# Substitutions in an antibody Fv modelled against a Kribbella polyketide cyclase/dehydrase/lipid transport protein

The binder covered a largely helical stretch of this Kribbella protein, where charged and nonpolar side chains intermingle, together with a neighbouring loop and strand surface. All structures and binding outcomes described here came from computational prediction, not from measurement.

Target: MQQKVYCASAAGDVYRAVSTVLGRERFWAESAPESGGAISFVLADGRTDTSPLEEAVPDRRYQLRYFGRRLTFTFTPADPGTDLTVDFDDPADAPEFVSLLLRLKASVDFGVDLRNHDAARSTSYADS

Starting Fv: VH: EVQLQQSGPELVKPGASVKISCKASGYTFTFHTINWMKQSPEKSLEWIGEIFALLDTITDNQKFKAKATLTVDKSSSTAYMQLKSLTSEDSAVYYCARSSPDYWGQGTSVTVSS VL: DIVLTQSPASLAVSLGQRATISCRASESVLAGSPVDLQWYQQKPGQPPKVLIYAASLHNSGVPARFSGSGSGTDFSLNIHPVEEDDIAMYFCQQYGEYPLTFGGGTKLEIK

Predicted structure:
């Protein structure tokens, strides 16, 4: 299944927001360092995973096995901006990954963190 | 709001030890690393190490491994750095900071004098 | 260790002009991974504050007159137009490889 958003930011900037530890911490996870070919996620609700990085093509594609699920980001220049696409296998995961895309767009285009950061609200809230 | 409150200035003699505290608030303490930095009087910054309370892991700069010991108290959301065998070269401002770092404490001045 | 070399060490700029600070990394990063590079502002008596992360992305609340650019081993911070509030030390820092390392700093003054 594929979901797409438009980002006003250049493809390199969107790629670096996803592919760097500092970038991921701004929209995706409380902590997400990369080591040994994997990303160690700590989410706001306390879930953790060591998610293998499967492919990183600078400014174009970033693919990982996120909590056991294949997740592929594609960054296509739209002149101006970027068409940001995510591919994932299970359509039931679409609410999660659409939320992630919109958080990424808010972070790179507007410098805004849409997450609530409150562990007490993380289990029933879409913005955790 | 995220805040890191460090302990106050230390004036100590050569050979002594000090323990600097860094109390965190405004976020879930164990979900982020705490990093420690030394800023010398010449203003250069050096990374000492990082501690991750969730995983109980420490990553040290080899340069400081014999000088600094990093610990946490999860119940009080407080990180600690102990500096031992102090010399005049250890006189500096020491910072704790969250994550990569993104939020810094106010700094702790350590002055080693005879 | 990745050595970050900043230049110049000191810079005096007239109000309204452009200040450019350079940061060069001694080593390339792993293939396919960018250098995770931050820029800090440190005013006298204060801790450092993040301006730019991931080489070019603005931290929250940072004015548009600050911009970061660069890739590979060469990075820069631009301030245009320079304002009186910009008198500070500026540091680059990398998070691509342990140990984390900082540039030597650049002092910005108004002439």
């Amino acid at each position: 299944m594929q979901q797409k958003v438009y980002c006003a930011s250049a493809a390199g900037d969107v790629y670096r927001a996803v592919s760097t530890v500092l970038g991921r911490e701004r929209f995706w996870a409380e902590s997400a360092p990369e080591s040994g070919g994997a990303i160690s996620f700590v989410l706001a609700d306390g879930r953790t995973d060591t998610s293998p990085l499967e492919e990183a093509v600078p400014d174009r594609r970033y693919q990982l096995r996120y909590f056991g699920r294949r997740l592929t980001f594609t960054f296509t220049p739209a002149d101006p901006g970027t068409d940001l696409t995510v591919d994932f296998d299970d359509p039931a995961d679409a609410p999660e990954f659409v939320s992630l895309l919109l958080r990424l767009k808010a972070s790179v285009d507007f410098g805004v963190d849409l997450r609530n950061h409150d562990a007490a609200r993380s289990t029933s809230y879409a913005d955790s | 709001e995220v805040q890191l409150q460090q302990s106050g200035p230390e004036l100590v003699k050569p050979g002594a030890s000090v323990k600097i505290s860094c109390k965190a608030s405004g976020y879930t303490f164990t979900f982020h690393t705490i990093n420690w930095m030394k800023q010398s009087p010449e203003k250069s910054l050096e990374w000492i190490g990082e501690i991750f309370a969730l995983l109980d892991t420490i990553t040290d700069n080899q340069k400081f491994k014999a000088k600094a010991t990093l610990t946490v108290d999860k119940s009080s959301s407080t990180a600690y750095m102990q500096l031992k065998s102090l010399t005049s070269e250890d006189s500096a401002v020491y910072y704790c900071a969250r994550s990569s770092p993104d939020y810094w404490g106010q700094g702790t001045s350590v002055t080693v004098s005879s | 260790d990745i050595v970050l070399t900043q230049s110049p060490a000191s810079l005096a700029v007239s109000l309204g002009q452009r200040a450019t600070i350079s940061c060069r990394a001694s080593e390339s990063v792993l293939a396919g991974s960018p250098v995770d590079l931050q820029w800090y502002q440190q005013k006298p008596g204060q801790p450092p504050k993040v301006l730019i992360y991931a080489a070019s992305l603005h931290n929250s609340g940072v004015p548009a007159r600050f911009s970061g650019s660069g890739s590979g081993t060469d990075f820069s911070l631009n301030i245009h137009p320079v304002e009186e509030d910009d008198i500070a030390m500026y540091f680059c820092q990398q998070y691509g490889e342990y140990p984390l390392t900082f540039g030597g700093g650049t002092k910005l003054e108004i002439k």

Binder residues carry the prefix H: (heavy chain) or L: (light chain), and target residues carry none. Numbering is sequential along each chain.

## H:F31R+H:L54I

In the starting design, H:F31 of CDR-H1 lay against E30, V42, A44 and G46, and H:L54 of CDR-H2 touched V42. The binder bearing both substitutions was predicted to hold the target less well. It had no reliable pose. A charged arginine may suit this mostly nonpolar patch poorly, although the isoleucine could also have contributed.

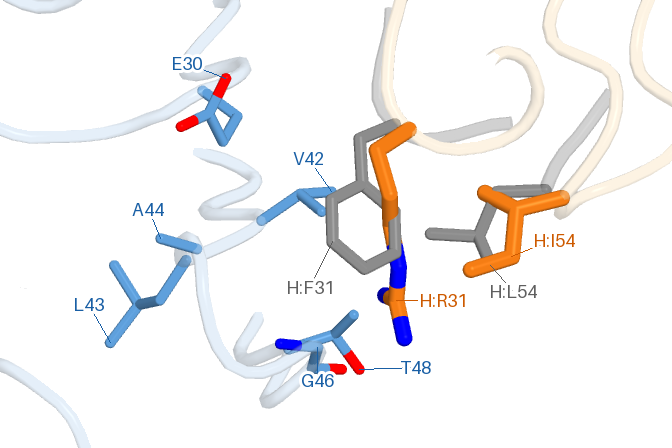
H:F31R+H:L54I overlaid on the earlier pose near E30, V42, A44 and G46, with old side chains gray, new ones orange and target residues blue. Here and below, any dashes link polar atoms that lie close in one sampled model; some don't hold up in repeat predictions, and the text doesn't count them.

## L:A55V

L:A55 of CDR-L2 made no persistent contact with the target. The modelled complex with the valine variant was tighter than the starting one. Valine packed against R16, probably because its extra methyl groups reached the aliphatic part of that side chain. The substitution was carried forward.

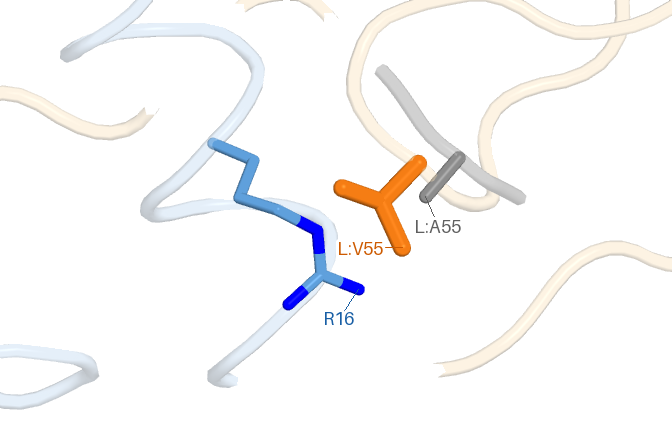
L:A55V beside R16.

## L:Y53W+L:L57V

The framework residue L:Y53 rested on L22, G23 and R26, and L:L57 of CDR-L2 on D13 and A17. The prediction pointed to a large loss of affinity relative to the best design so far. No dependable placement emerged. Tryptophan may have crowded the helical surface, or valine may have fallen short of it.

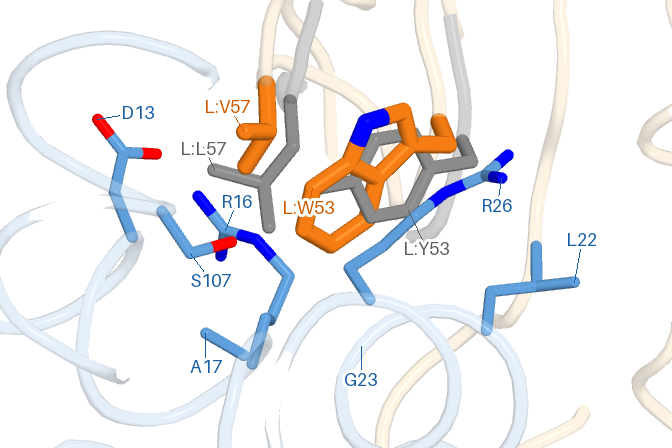
L:Y53W+L:L57V with D13, A17, L22, G23 and R26.

## H:H32D

H:H32 of CDR-H1 packed against E30 and hydrogen-bonded to both its side chain and its backbone. On this prediction, aspartate would make binding much weaker. The variant's position was unresolved, but replacing a hydrogen-bond donor with a carboxylate beside a glutamate plausibly turned attraction into repulsion.

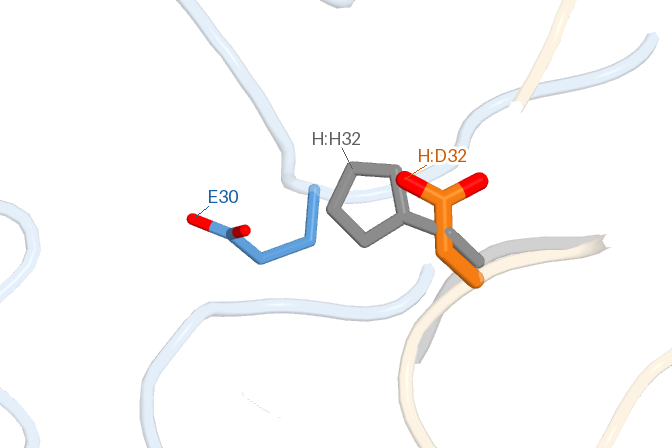
H:H32D overlaid on the earlier pose beside E30.

## H:S99W+L:D36S

H:S99 of CDR-H3 only grazed E25. L:D36 of CDR-L1 packed against T20 and L22 and formed hydrogen bonds with T20 and the backbone of V21 and L22. Modelling suggested that the binder lost much of its affinity with this pair. No credible pose was obtained. Serine may have been too short to sustain those bonds, or tryptophan too bulky for its site.

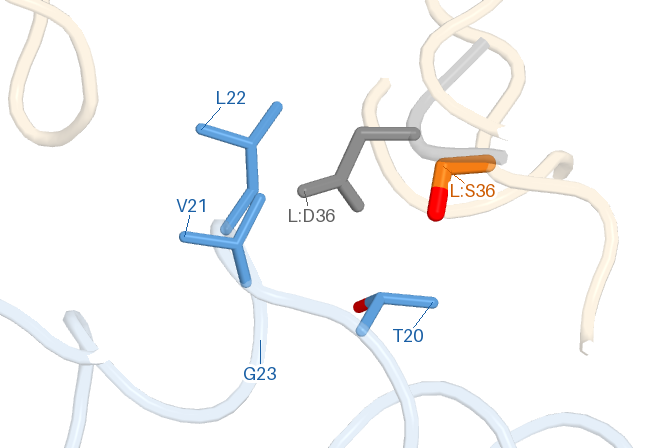
L:D36S with T20, V21, L22 and G23.

## L:G32N+L:A54L

L:G32 of CDR-L1 brushed E34, while the backbone of L:A54 in CDR-L2 hydrogen-bonded to R16. The binder bearing these substitutions was predicted to stick far less well than the best design so far. Its placement was uncertain. Leucine may not fit where the backbone approaches the target so closely, and losing glycine may have strained CDR-L1.

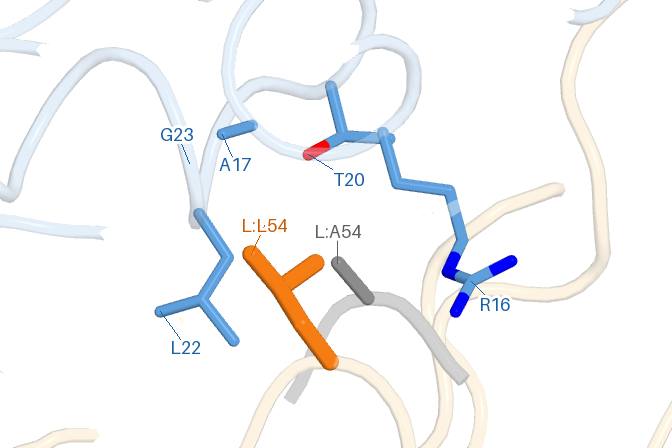
L:A54L with R16, A17, T20 and L22.

## L:D36G+L:Y53H

This trial replaced L:D36, with its hydrogen bonds along T20 to L22, and L:Y53, which covered L22, G23 and R26. The computed complex was much less tight than that of the best design so far. The model could not place the variant reliably. Glycine offers no side-chain hydrogen bonds and histidine a smaller, more polar ring, so either could have been responsible.

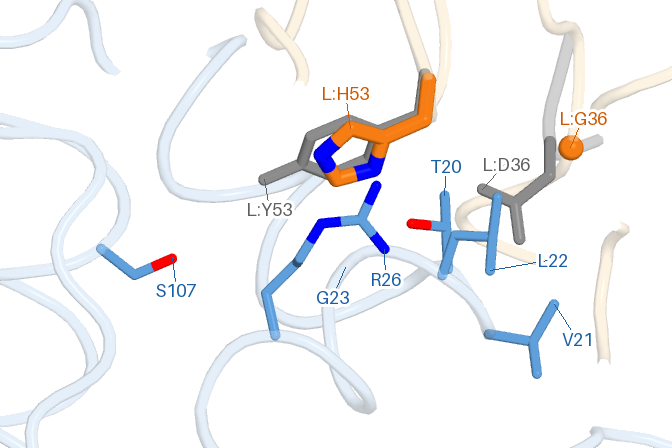
L:D36G+L:Y53H overlaid on the earlier pose near T20, V21, L22, G23 and R26.

## H:F31M

Here H:F31, which spanned E30, V42, A44 and G46, was changed alone. The prediction indicated a large drop in affinity. No trustworthy pose remained. Since methionine is also nonpolar, the patch probably favors a flat, rigid ring over hydrophobicity alone, which would also fit the earlier arginine result.

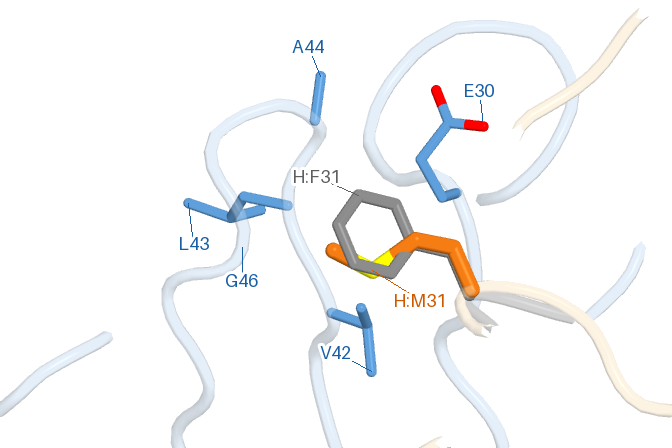
H:F31M overlaid on the earlier pose near E30, V42, A44 and G46.

## L:N59D+L:Y98E

L:N59 of CDR-L2 hydrogen-bonded to R26, whereas L:Y98 of CDR-L3 had no lasting target contact. On this prediction, the pair would make binding stronger. L:D59 formed a salt bridge with R26, and L:E98 still made no stable contact. Elsewhere, H:F31 and H:H32 engaged S31 and H:T33 met P33, while H:S100, L:D36 and L:Q38 lost their packing on L22. The salt bridge is a plausible cause, but neither substitution was tested alone. Both were carried forward.

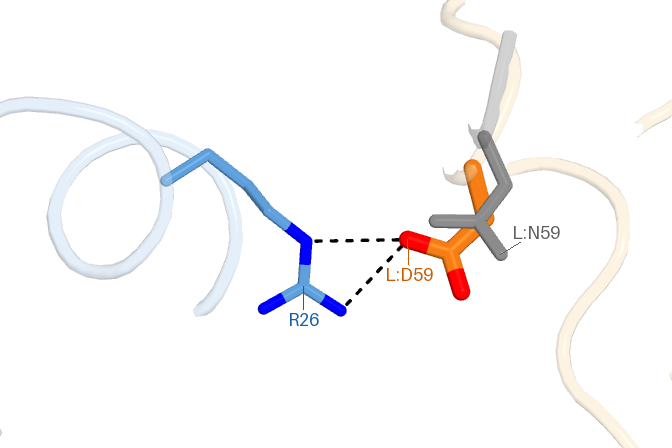
L:N59D beside R26.

## H:F52L

H:F52 of CDR-H2 now lay against P33. Modelling suggested that the binder lost affinity with leucine there. Leucine made no consistent contact, and the recently gained CDR-H1 contacts with S31 and P33 disappeared, although H:S100 and L:Q38 returned to L22. Aromatic rings pack well on proline, and this one may have steadied the heavy chain against the target loop.

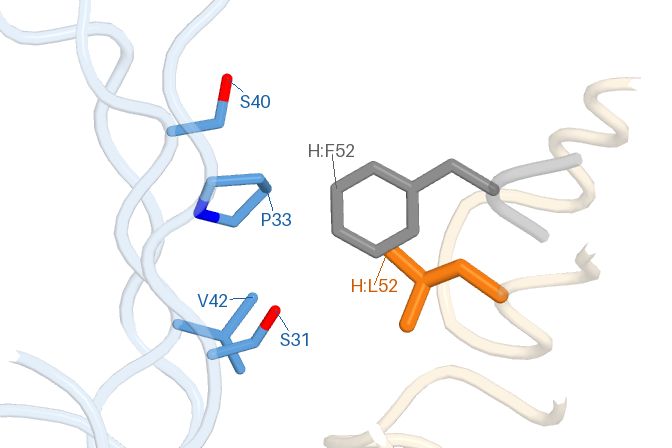
H:F52L with S31, P33, S40 and V42.

## L:L57E

L:L57 packed against D13 and A17. The binder bearing glutamate was predicted to hold the target far more weakly than the best design so far. It had no well-defined pose. Glutamate probably gave up nonpolar packing while bringing negative charge close to D13. A need for leucine's nonpolar reach would also fit the earlier trial that included valine.

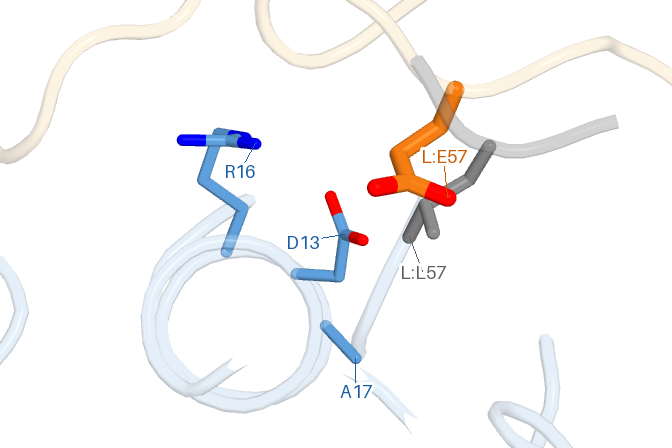
L:L57E with D13, R16 and A17.

## H:S99E+L:G32S

At this stage, H:S99 hydrogen-bonded to E25, and L:G32 lightly touched A56 and P58. The variant complex was modelled as much less tight than the best design so far. H:E99 pressed against the like-charged E25, and L:S32 had no regular contact. CDR-H1 lost its newer contacts with S31 and P33, while L:P34 gained Y15 and L:Q38 gained L22. Repulsion is a likely explanation, though the loss of glycine may have contributed.

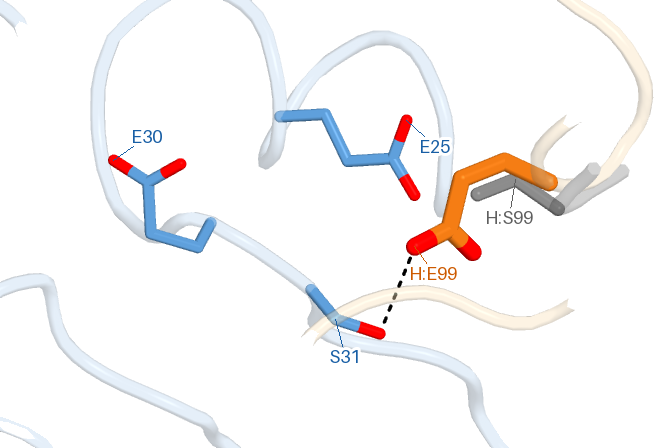
H:S99E with E25, E30 and S31.

## L:V35P

L:V35 of CDR-L1 only skimmed R16 and T20. The prediction pointed to a gain in affinity with proline. L:P35 packed against S19 and T20, L:S33 gained a hydrogen bond to E34, and L:P34 moved from S19 to E34. Contacts of H:L54 with V42 and L:Y53 with R26 were lost. Consecutive prolines may have stiffened the loop in a shape that matched the target. The substitution was carried forward.

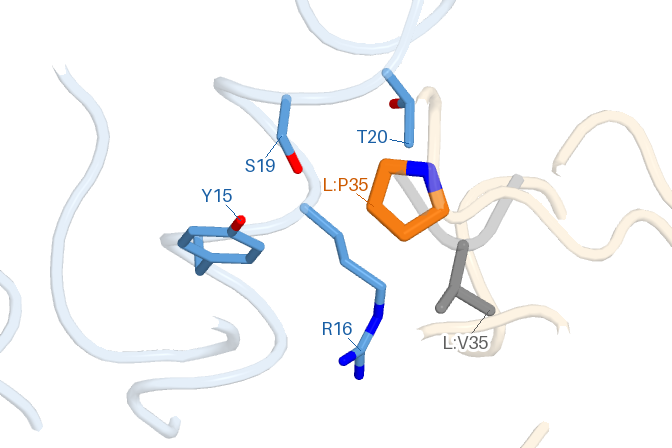
L:V35P with Y15, R16, S19 and T20.

## L:S33G+L:P34G

Both residues contacted E34, L:S33 by a hydrogen bond and L:P34 by packing. On this prediction, two glycines would make binding weaker. L:G33 formed a backbone hydrogen bond to Y15, and L:G34 merely grazed Y15, S19 and T20. L:P35 shifted from S19 and T20 to R16, and H:T33 left P33. Renewed contacts of H:L54 with V42 and L:D36 with the V21 backbone apparently did not offset the loss of E34 and a more flexible loop.

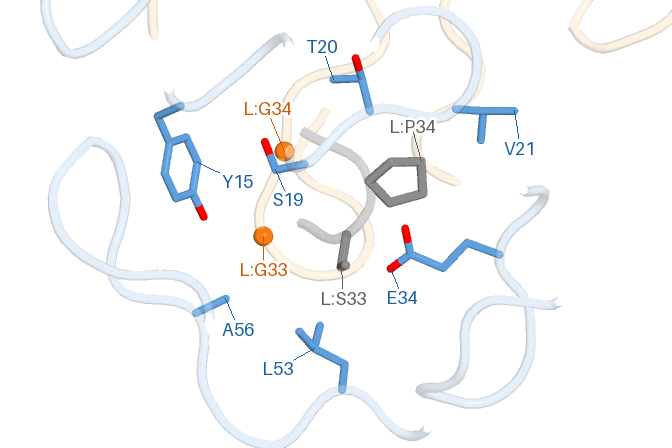
L:S33G+L:P34G with Y15, S19, T20 and E34.

## H:S100G

H:S100 of CDR-H3 rested against V21. Modelling suggested that the binder retained about the same affinity with glycine. H:G100 touched V21 and L22 only faintly, while H:L54 regained V42 and L:Y95 hydrogen-bonded to the E34 backbone. The serine may have contributed little, or these gains may have balanced its loss. The substitution was not kept.

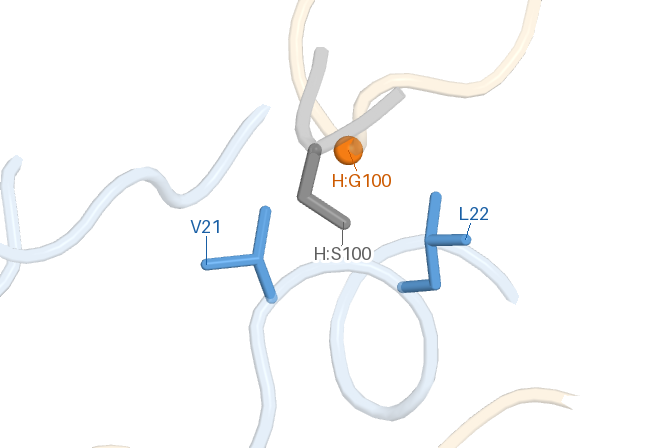
H:S100G with V21 and L22.

## H:F31I+L:A54R

H:F31 packed against E30, V42 and G46 and made a backbone hydrogen bond to S31. L:A54 packed against R16 and T20 and kept its backbone hydrogen bond to R16. The binder bearing both substitutions was predicted to stick far less well than the best design so far. No convincing pose was found. Isoleucine lacks the aromatic ring, and arginine would add bulk and positive charge beside R16, so either could explain the result.

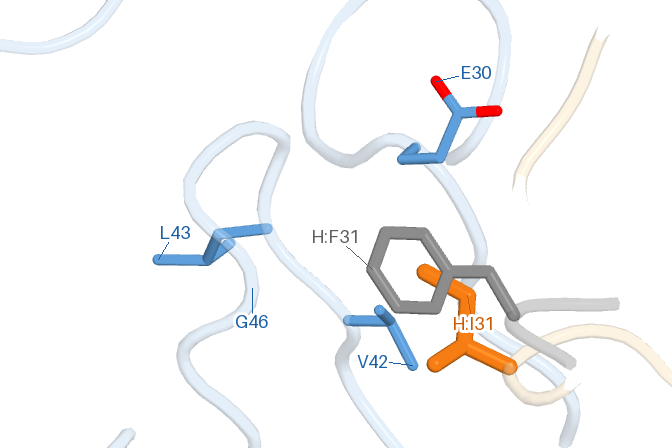
H:F31I overlaid on the earlier pose near E30, V42 and G46.

## The resulting design

The best design overall carried L:V35P+L:A55V+L:N59D+L:Y98E and an unchanged heavy chain. It was predicted to bind far better than the starting Fv, with a confidently modelled interface.

Final Fv: VH: EVQLQQSGPELVKPGASVKISCKASGYTFTFHTINWMKQSPEKSLEWIGEIFALLDTITDNQKFKAKATLTVDKSSSTAYMQLKSLTSEDSAVYYCARSSPDYWGQGTSVTVSS VL: DIVLTQSPASLAVSLGQRATISCRASESVLAGSPPDLQWYQQKPGQPPKVLIYAVSLHDSGVPARFSGSGSGTDFSLNIHPVEEDDIAMYFCQQYGEEPLTFGGGTKLEIK

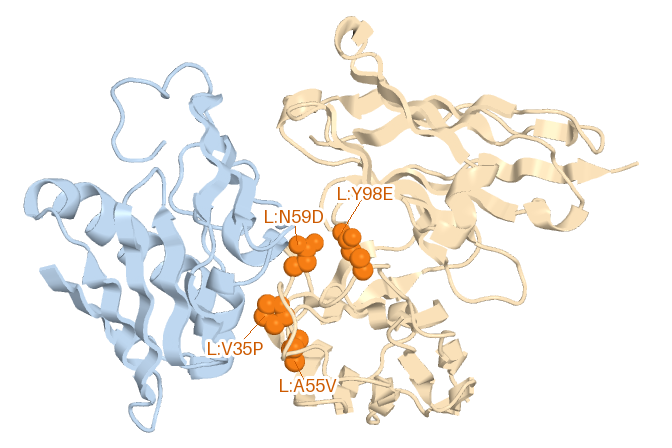
The whole final complex, with the target pale blue, the binder pale orange and side chains that differ from the start as orange spheres.

## What the target wants from a binder

On the heavy chain, the predictions favored aromatic rings at H:31, over V42 and G46, and at H:52, against P33. They also favored a hydrogen-bond donor facing E30, as histidine provided at H:32. Serine at H:99 suited E25, on the evidence of paired substitutions, while H:100 tolerated either serine or glycine.

On the light chain, they favored valine at L:55 against R16, leucine at L:57 over D13 and A17, and proline at L:35 against S19 and T20. Paired substitutions gave less direct support to aspartate at L:59 opposite R26, a small residue at L:54, tyrosine at L:53, aspartate at L:36, and serine and proline at L:33 and L:34 facing E34.

The predictions argued against acidic side chains at H:32 and L:57, and probably H:99, each of which faces a target carboxylate. They also disfavored removing the heavy-chain aromatic contacts and, more tentatively, adding bulk at L:54 or loosening CDR-L1 with glycines.